Mutating a minibinder against an immunity protein 30 domain

The target, an immunity protein 30 domain-containing protein from Pseudomonadota: MIMDDRDVELWGRLKCAFRDYVVQRIDFVKNPSAISLIQKAFGVPEDRALAIELVSLYPNEDRIVFFRQLISMASYVNGFAEECRDLILDLPRDWVMGNIEFEIEKMLIDGGYEEYRCLLELCYKLDKNLMTTLARRALDSSDEDIKEAGEDFLYR

The starting 63-residue minibinder: NNPPNGVASLATIRKHVLTRLYIELAFVSYLEAVEEAGSENEEGVAKALETFRRDVKEILEAA

Folding the sequences together gives this model.
Amino acid sequence: MIMDDRDVELWGRLKCAFRDYVVQRIDFVKNPSAISLIQKAFGVPEDRALAIELVSLYPNEDRIVFFRQLISMASYVNGFAEECRDLILDLPRDWVMGNIEFEIEKMLIDGGYEEYRCLLELCYKLDKNLMTTLARRALDSSDEDIKEAGEDFLYR
Amino acid sequence: NNPPNGVASLATIRKHVLTRLYIELAFVSYLEAVEEAGSENEEGVAKALETFRRDVKEILEAA
Repeated sequence: MIMDDRDVELWGRLKCAFRDYVVQRIDFVKNPSAISLIQKAFGVPEDRALAIELVSLYPNEDRIVFFRQLISMASYVNGFAEECRDLILDLPRDWVMGNIEFEIEKMLIDGGYEEYRCLLELCYKLDKNLMTTLARRALDSSDEDIKEAGEDFLYR
Repeated sequence: NNPPNGVASLATIRKHVLTRLYIELAFVSYLEAVEEAGSENEEGVAKALETFRRDVKEILEAA
């Protein structure tokens, strides 16, 4: 197939940008503050897509440094919540199970119905016993919407 | 921010990521070498692959 000069140039520019992105990620990661900068980027709506992509640079067992940020993103309705739940599920399971209850408690202290339902969704995917415990606890809430969420998940 | 308990130091984690990124760059360079040689040039493609394997070995040894 014969490509015209415009097609060749467009493909070439795309390849250059691809190589440059690899180089720029190397330069970024050399910065001792890289993990902290990524953690902070989760708090900035316009930076979240990049922050989430940069998590994938880290080997699976090292990604636990972002666990708090991933839990926060998974705990409310947003465009990245499902992807962040998937990232949590890809973390070392024993580590997650040893650390997730502390983070759930933090989220529930300050959160309401939305956070409760989102955390039930995460636990449903992670561990049935944990999900059941959280759902039964929801039945004791004074918030009728939280009670409904607990009922919905118990009969799934 | 300090790493959670049971996690390698931040310096060690940085080294893990850099190793992976340098390998990715070596792979990009391999694809470019294959393109320059032409995919039908079996000797050139084999040489590009050998260079890539050597680069990866050196990167891993430096890690």

The site was mostly helical, running from the target's Lys15 and Arg19, past Val22, Arg25, Ile26, Val29 and Lys30, to the region from Leu57 to Val65. The binder laid its first helix along this surface, and its N-terminal loop reached the target's Ile64, Val65 and Trp95. All structures and effects on binding here were computed, not measured. Each round mutated the best design so far, the template.

Round 1 made Pro4Phe/Arg14Met/Leu25Ala. Pro4 had touched the target's Ile64, Val65 and Trp95, Arg14 its Val29 and Lys30, and Leu25 its Arg19, Val22 and Ile26. Predicted binding went down, and the starting design stayed. The variant could not be placed reliably, so no single mutation could be blamed.

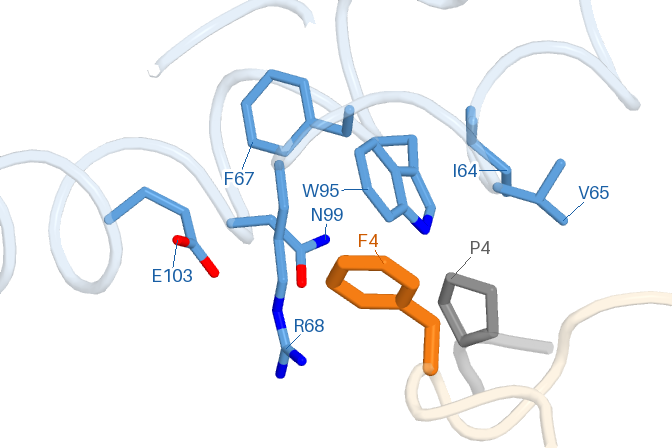
Pro4Phe near the target's Ile64, Val65 and Trp95, with the old side chain gray, the new one orange and target residues blue. In every panel, a dashed line is a polar contact in that particular model; the description keeps to bonds found in a majority of the models.

Round 2 tried Leu21Trp, where the leucine lay against the target's Arg25, Ile26 and Val29. This made the binder stick far more tightly in the model, and it became the template. The tryptophan kept those neighbors, reached Leu57 and Tyr58, and hydrogen bonded to the Leu57 backbone. The indole probably filled space that leucine left open, while supplying a donor that leucine lacks.

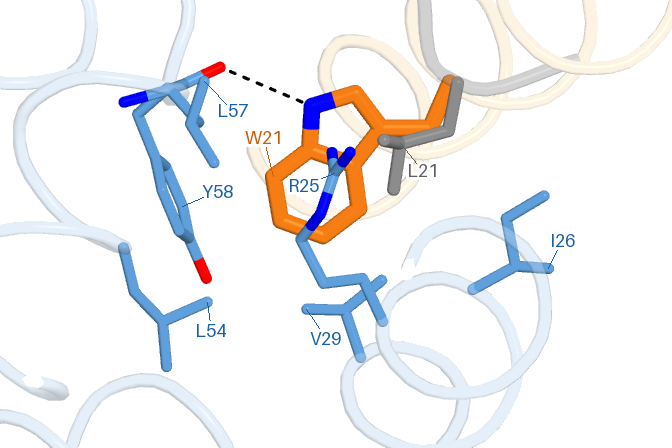
Leu21Trp among the target's Arg25, Ile26, Val29, Leu57 and Tyr58.

Round 3 made Leu25Phe/Ser29Asn. Leu25 rested on the target's Arg19, Val22, Val23 and Ile26, and Ser29 hydrogen bonded to Arg19. Computed affinity fell relative to the template, which was kept. Both new residues retained the old partners, so the contacts did not explain the drop.

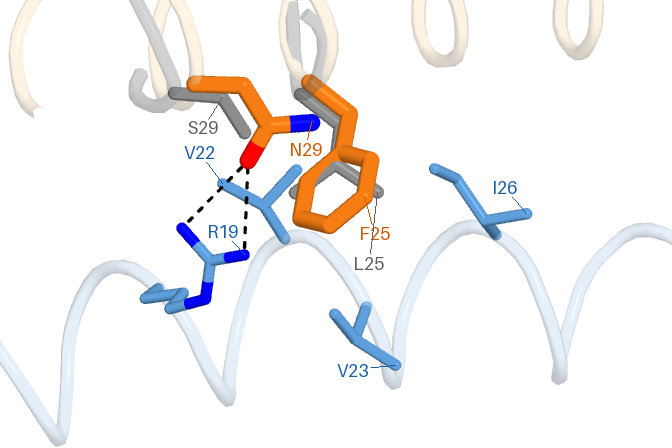
Leu25Phe/Ser29Asn beside the target's Arg19, Val22, Val23 and Ile26.

Round 4 made Arg14Ala/Leu18Ala. Both original side chains touched the target's Val29 and Lys30, and Leu18 also met Ile26. The binder was predicted to bind far more weakly, and the variant was dropped. No dependable complex emerged; trimming two neighboring side chains presumably removed too much buried surface.

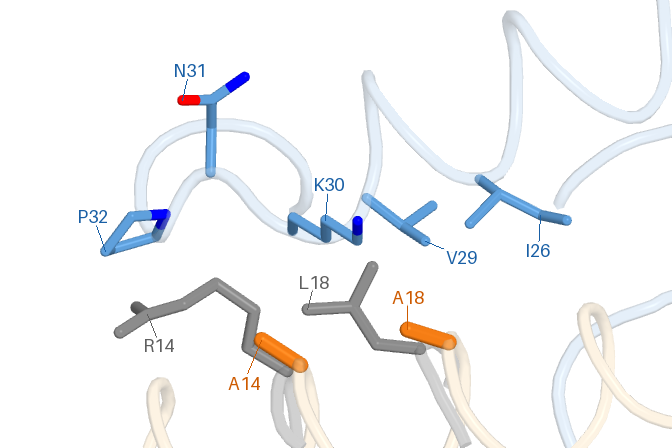
Arg14Ala/Leu18Ala opposite the target's Ile26, Val29 and Lys30.

Round 5 made Leu18Ala/Tyr22His/Glu35Arg. Leu18 and Tyr22 shared the target's Ile26, Tyr22 hydrogen bonded to its Lys30, and Glu35 formed a salt bridge with its Lys15. Modelled affinity turned out far lower, and the template stood. Again the binder's position was uncertain. Leu18Ala was common to this round and the previous one, but setting arginine opposite lysine could also have hurt.

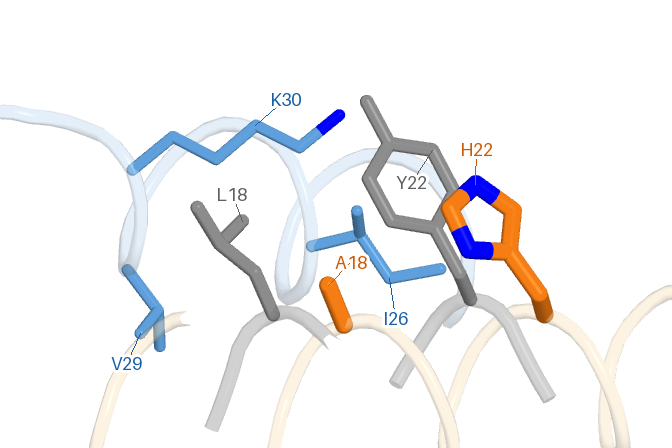
Leu18Ala/Tyr22His by the target's Ile26, Val29 and Lys30.

Round 6 tried Arg20Trp, at an arginine leaning on the target's Pro59. The predictions showed rough parity with the template, so it was not adopted. Tryptophan also touched only Pro59, suggesting that the extra ring surface found nothing more to cover.

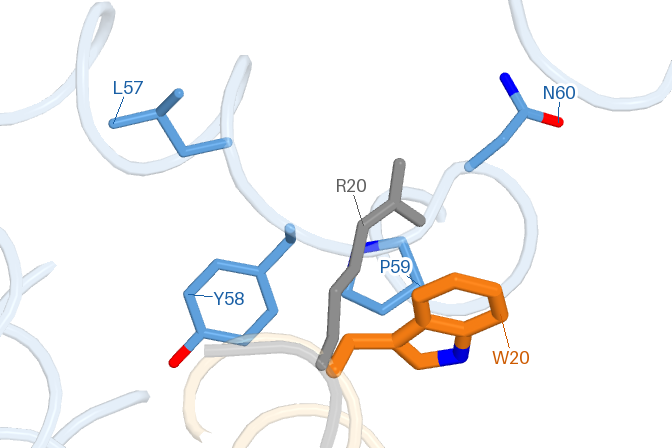
Arg20Trp next to the target's Tyr58 and Pro59.

Round 7 tried Asn5Glu in the loop, where the backbone of Asn5 hydrogen bonded to the target's Trp95. Predicted binding stayed about where it was, as did the template. The glutamate made no persistent contact, so that bond apparently contributed little.

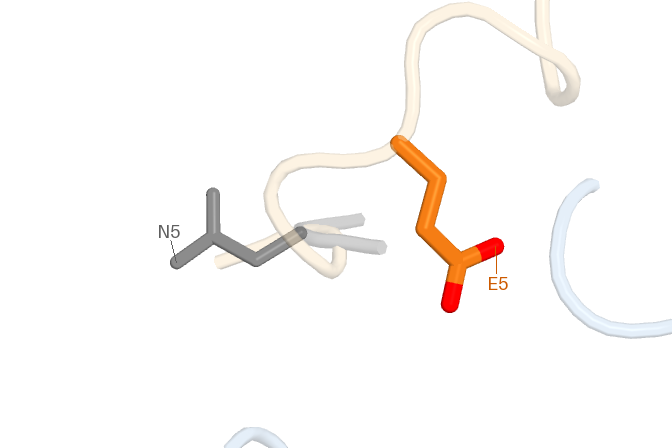
Asn5Glu, with the old binder laid onto the new pose and no target residue near enough to draw.

Round 8 made Asn2Glu/Ser29Lys. Asn2 had no regular partner, while Ser29 bonded to the target's Arg19. The variant was expected to stick about as before and was not kept. Glu2 remained free, and Lys29 lay against Arg19 despite their like charges, while the binder's Leu25 lost touch with that arginine. Solvent exposure may have softened the repulsion.

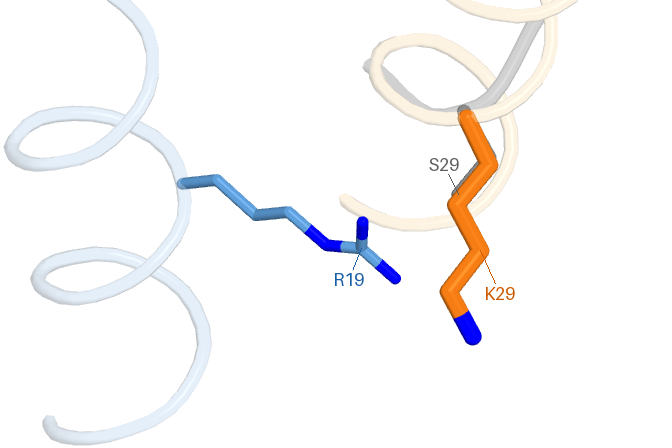
Ser29Lys beside the target's Arg19.

Round 9 made Leu10Tyr/His16Arg/Glu35Asp. Leu10 touched the target's Ile35, His16 lay against and hydrogen bonded to its Asp62, and Glu35 paired with its Lys15. Computed affinity rose, and this became the template. Tyr10 and Asp35 kept the same partners, while Arg16 formed a salt bridge with Asp62. Arginine's dependable positive charge was a plausible source of the gain, though it was never tested alone.

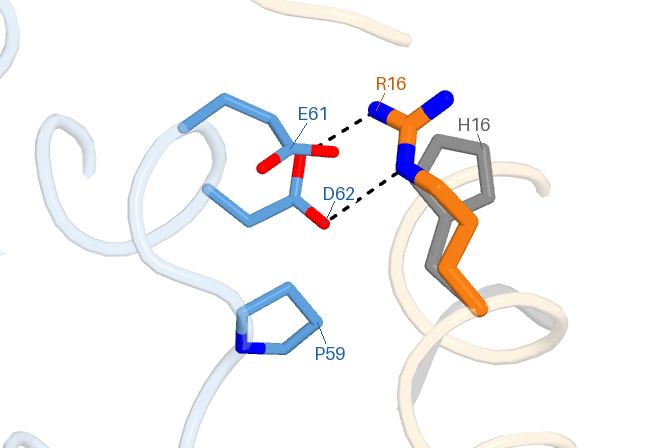
His16Arg near the target's Pro59, Glu61 and Asp62.

Round 10 made Glu24Met/Asp35His. The two acids formed salt bridges with the target's Arg25 and Lys15, respectively, and Glu24 also touched its Val22. The binder then bound far more weakly in the model, so both acids stayed. Met24 held only Val22, His35 had no lasting partner, and the binder's Leu25 and Val28 lost the target's Val23 and Phe18. Giving up charge pairing along this basic stretch was the likely cost.

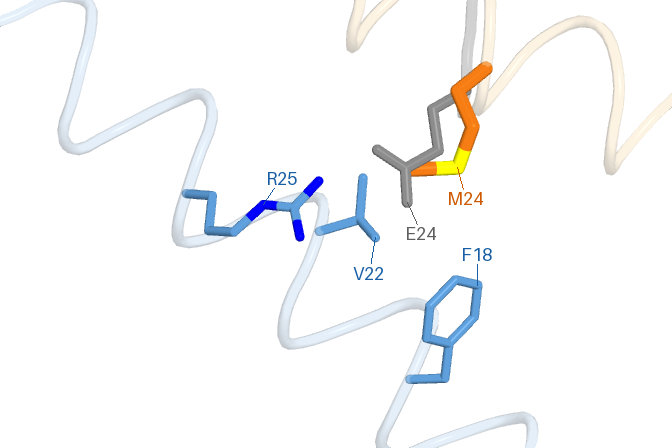
Glu24Met by the target's Phe18, Val22 and Arg25.

Round 11 tried Ser29Glu, replacing the serine bonded to the target's Arg19. Predicted affinity was essentially unchanged, and serine was retained. The glutamate did form a salt bridge with Arg19. Since lysine had also been tolerated, charge here seemed to matter little, perhaps because the binder's Glu32 already paired with that arginine.

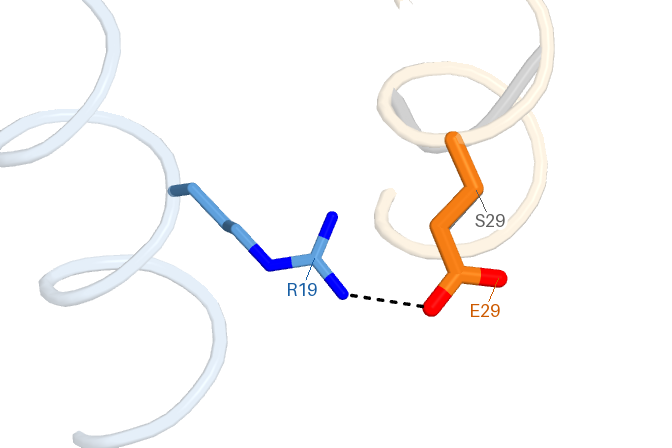
Ser29Glu beside the target's Arg19.

Round 12 made Leu18Phe/Glu32Tyr. Leu18 sat against the target's Ile26, Val29 and Lys30, and Glu32 bridged to its Arg19. The model showed a large loss in affinity, and neither mutation was kept. The phenylalanine retained leucine's neighbors, but the binder's Tyr22 lost its bond to Lys30. Tyr32 touched the target's Lys15 and Arg19 and bonded to the Lys15 backbone, giving up the salt bridge. Either mutation could have been responsible.

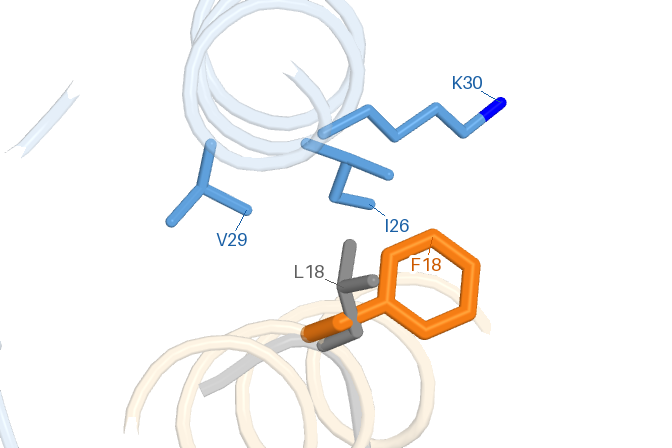
Leu18Phe against the target's Ile26, Val29 and Lys30.

Round 13 made Val17Leu/Tyr22Trp. Val17 contacted the target's Val29, Tyr58 and Pro59, while Tyr22 touched Ile26 and bonded to Lys30. Predicted binding went down sharply, leaving the template in place. Leu17 lost Pro59, Trp22 lost the Lys30 bond, and the binder's Trp21 no longer bonded to the Leu57 backbone. The larger side chains may have unseated this part of the helix.

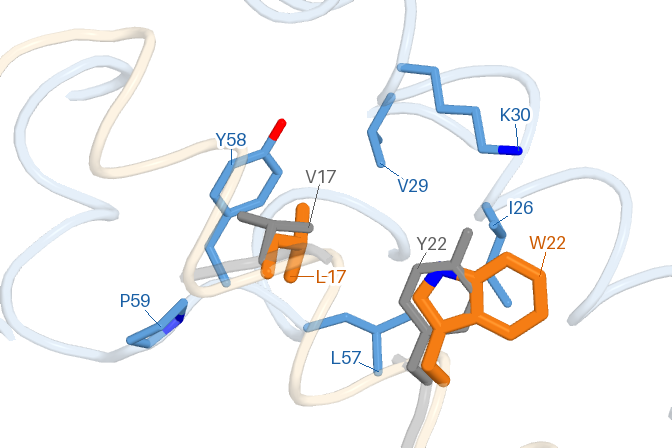
Val17Leu/Tyr22Trp with the target's Ile26, Val29, Lys30, Tyr58 and Pro59.

Round 14 made Val7Gly/Arg20Lys, at residues touching the target's Ile64 and Pro59, respectively. This pair made the binder stick more tightly in the model, and it became the template. Gly7 only grazed Ile64, but the binder's Pro4 now met it. Lys20 kept Pro59 and hydrogen bonded to the backbone of the target's Leu57 and Tyr58, despite the like charge of its Arg63 nearby. Those bonds or a resettled loop could have provided the gain.

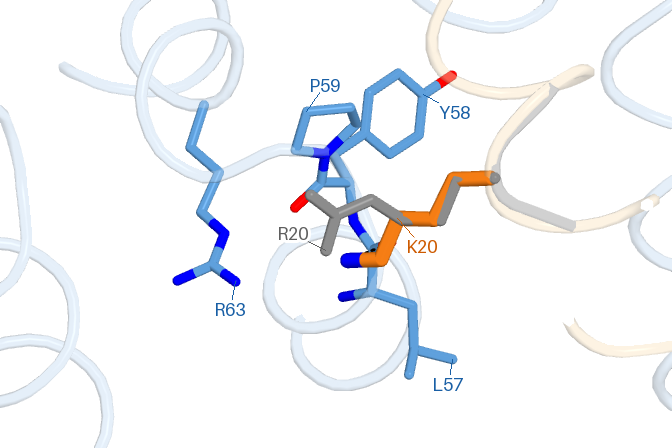
Arg20Lys near the target's Leu57, Tyr58, Pro59 and Arg63.

Round 15 tried Leu18Phe alone, again replacing the leucine against the target's Ile26, Val29 and Lys30. Computed affinity fell steeply, and leucine stayed. The ring lost Val29, and the binder's Tyr22, Lys20 and Glu24 lost their links to the target's Lys30, Tyr58 and Val22, respectively. Phenylalanine evidently fitted poorly, which might also account for much of round 12.

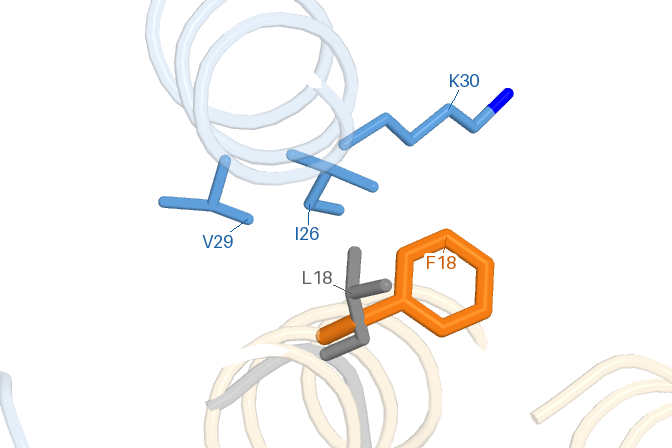
Leu18Phe with the target's Ile26, Val29 and Lys30.

Round 16 made Tyr10Val/Ile13Ala/Ser29Trp. Tyr10 touched the target's Ile35 and Val65, Ile13 its Ile35, Tyr58 and Asp62, and Ser29 bonded to its Arg19. The binder was predicted to bind far more weakly, and the template held. Val10 kept only Ile35, Ala13 only Asp62, and Trp29 scarcely reached Arg19. The binder's Arg14 shifted to bond with the target's backbone, and its Leu18 lost Ile26. Reduced hydrophobic packing was a likely cause, though the mutations were not separated.

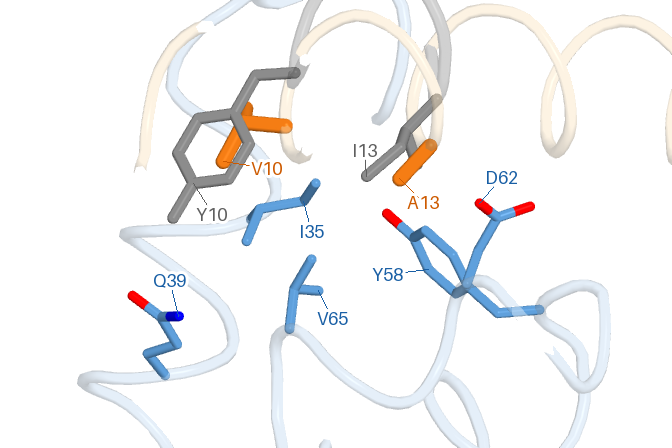
Tyr10Val/Ile13Ala near the target's Ile35, Tyr58, Asp62 and Val65.

The best design came from round 14 and carried Val7Gly/Leu10Tyr/His16Arg/Arg20Lys/Leu21Trp/Glu35Asp. It had a confidently modelled interface and was predicted to bind far better than the start.

Its sequence: NNPPNGGASYATIRKRVLTKWYIELAFVSYLEAVDEAGSENEEGVAKALETFRRDVKEILEAA

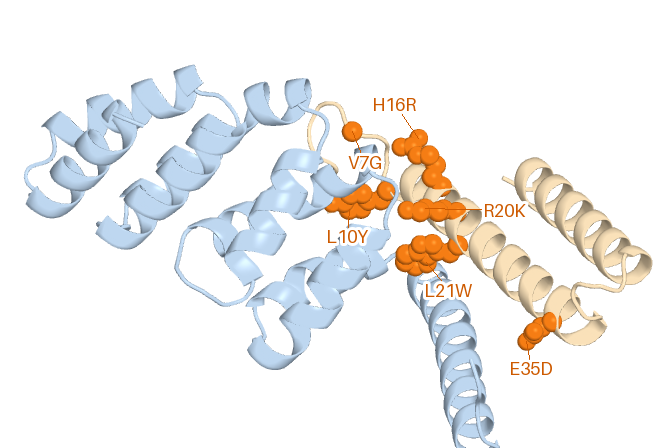
The final complex, target pale blue and binder pale orange, with side chains that differ from the start as orange spheres.

For this target, the predictions favored a closely fitted hydrophobic center. The clearest preferences were tryptophan at binder position 21, spanning the target's Ile26, Val29, Leu57 and Tyr58, and leucine rather than phenylalanine at position 18. Combined mutations also argued, less directly, for keeping the binder's Ile13, Arg14, Val17, Tyr22 and Leu25, with tyrosine at 10.

Around that center they favored complementary polar groups: arginine at binder position 16 for the target's Asp62, lysine at 20 for its Leu57 and Tyr58 backbone, and acids at 24, 32 and 35 for its Arg25, Arg19 and Lys15. Binder positions 2, 5 and 29 tolerated the charges tried. The changes to avoid were trimming the central side chains to alanine, enlarging those around Trp21, and removing the acids facing the target's basic helix.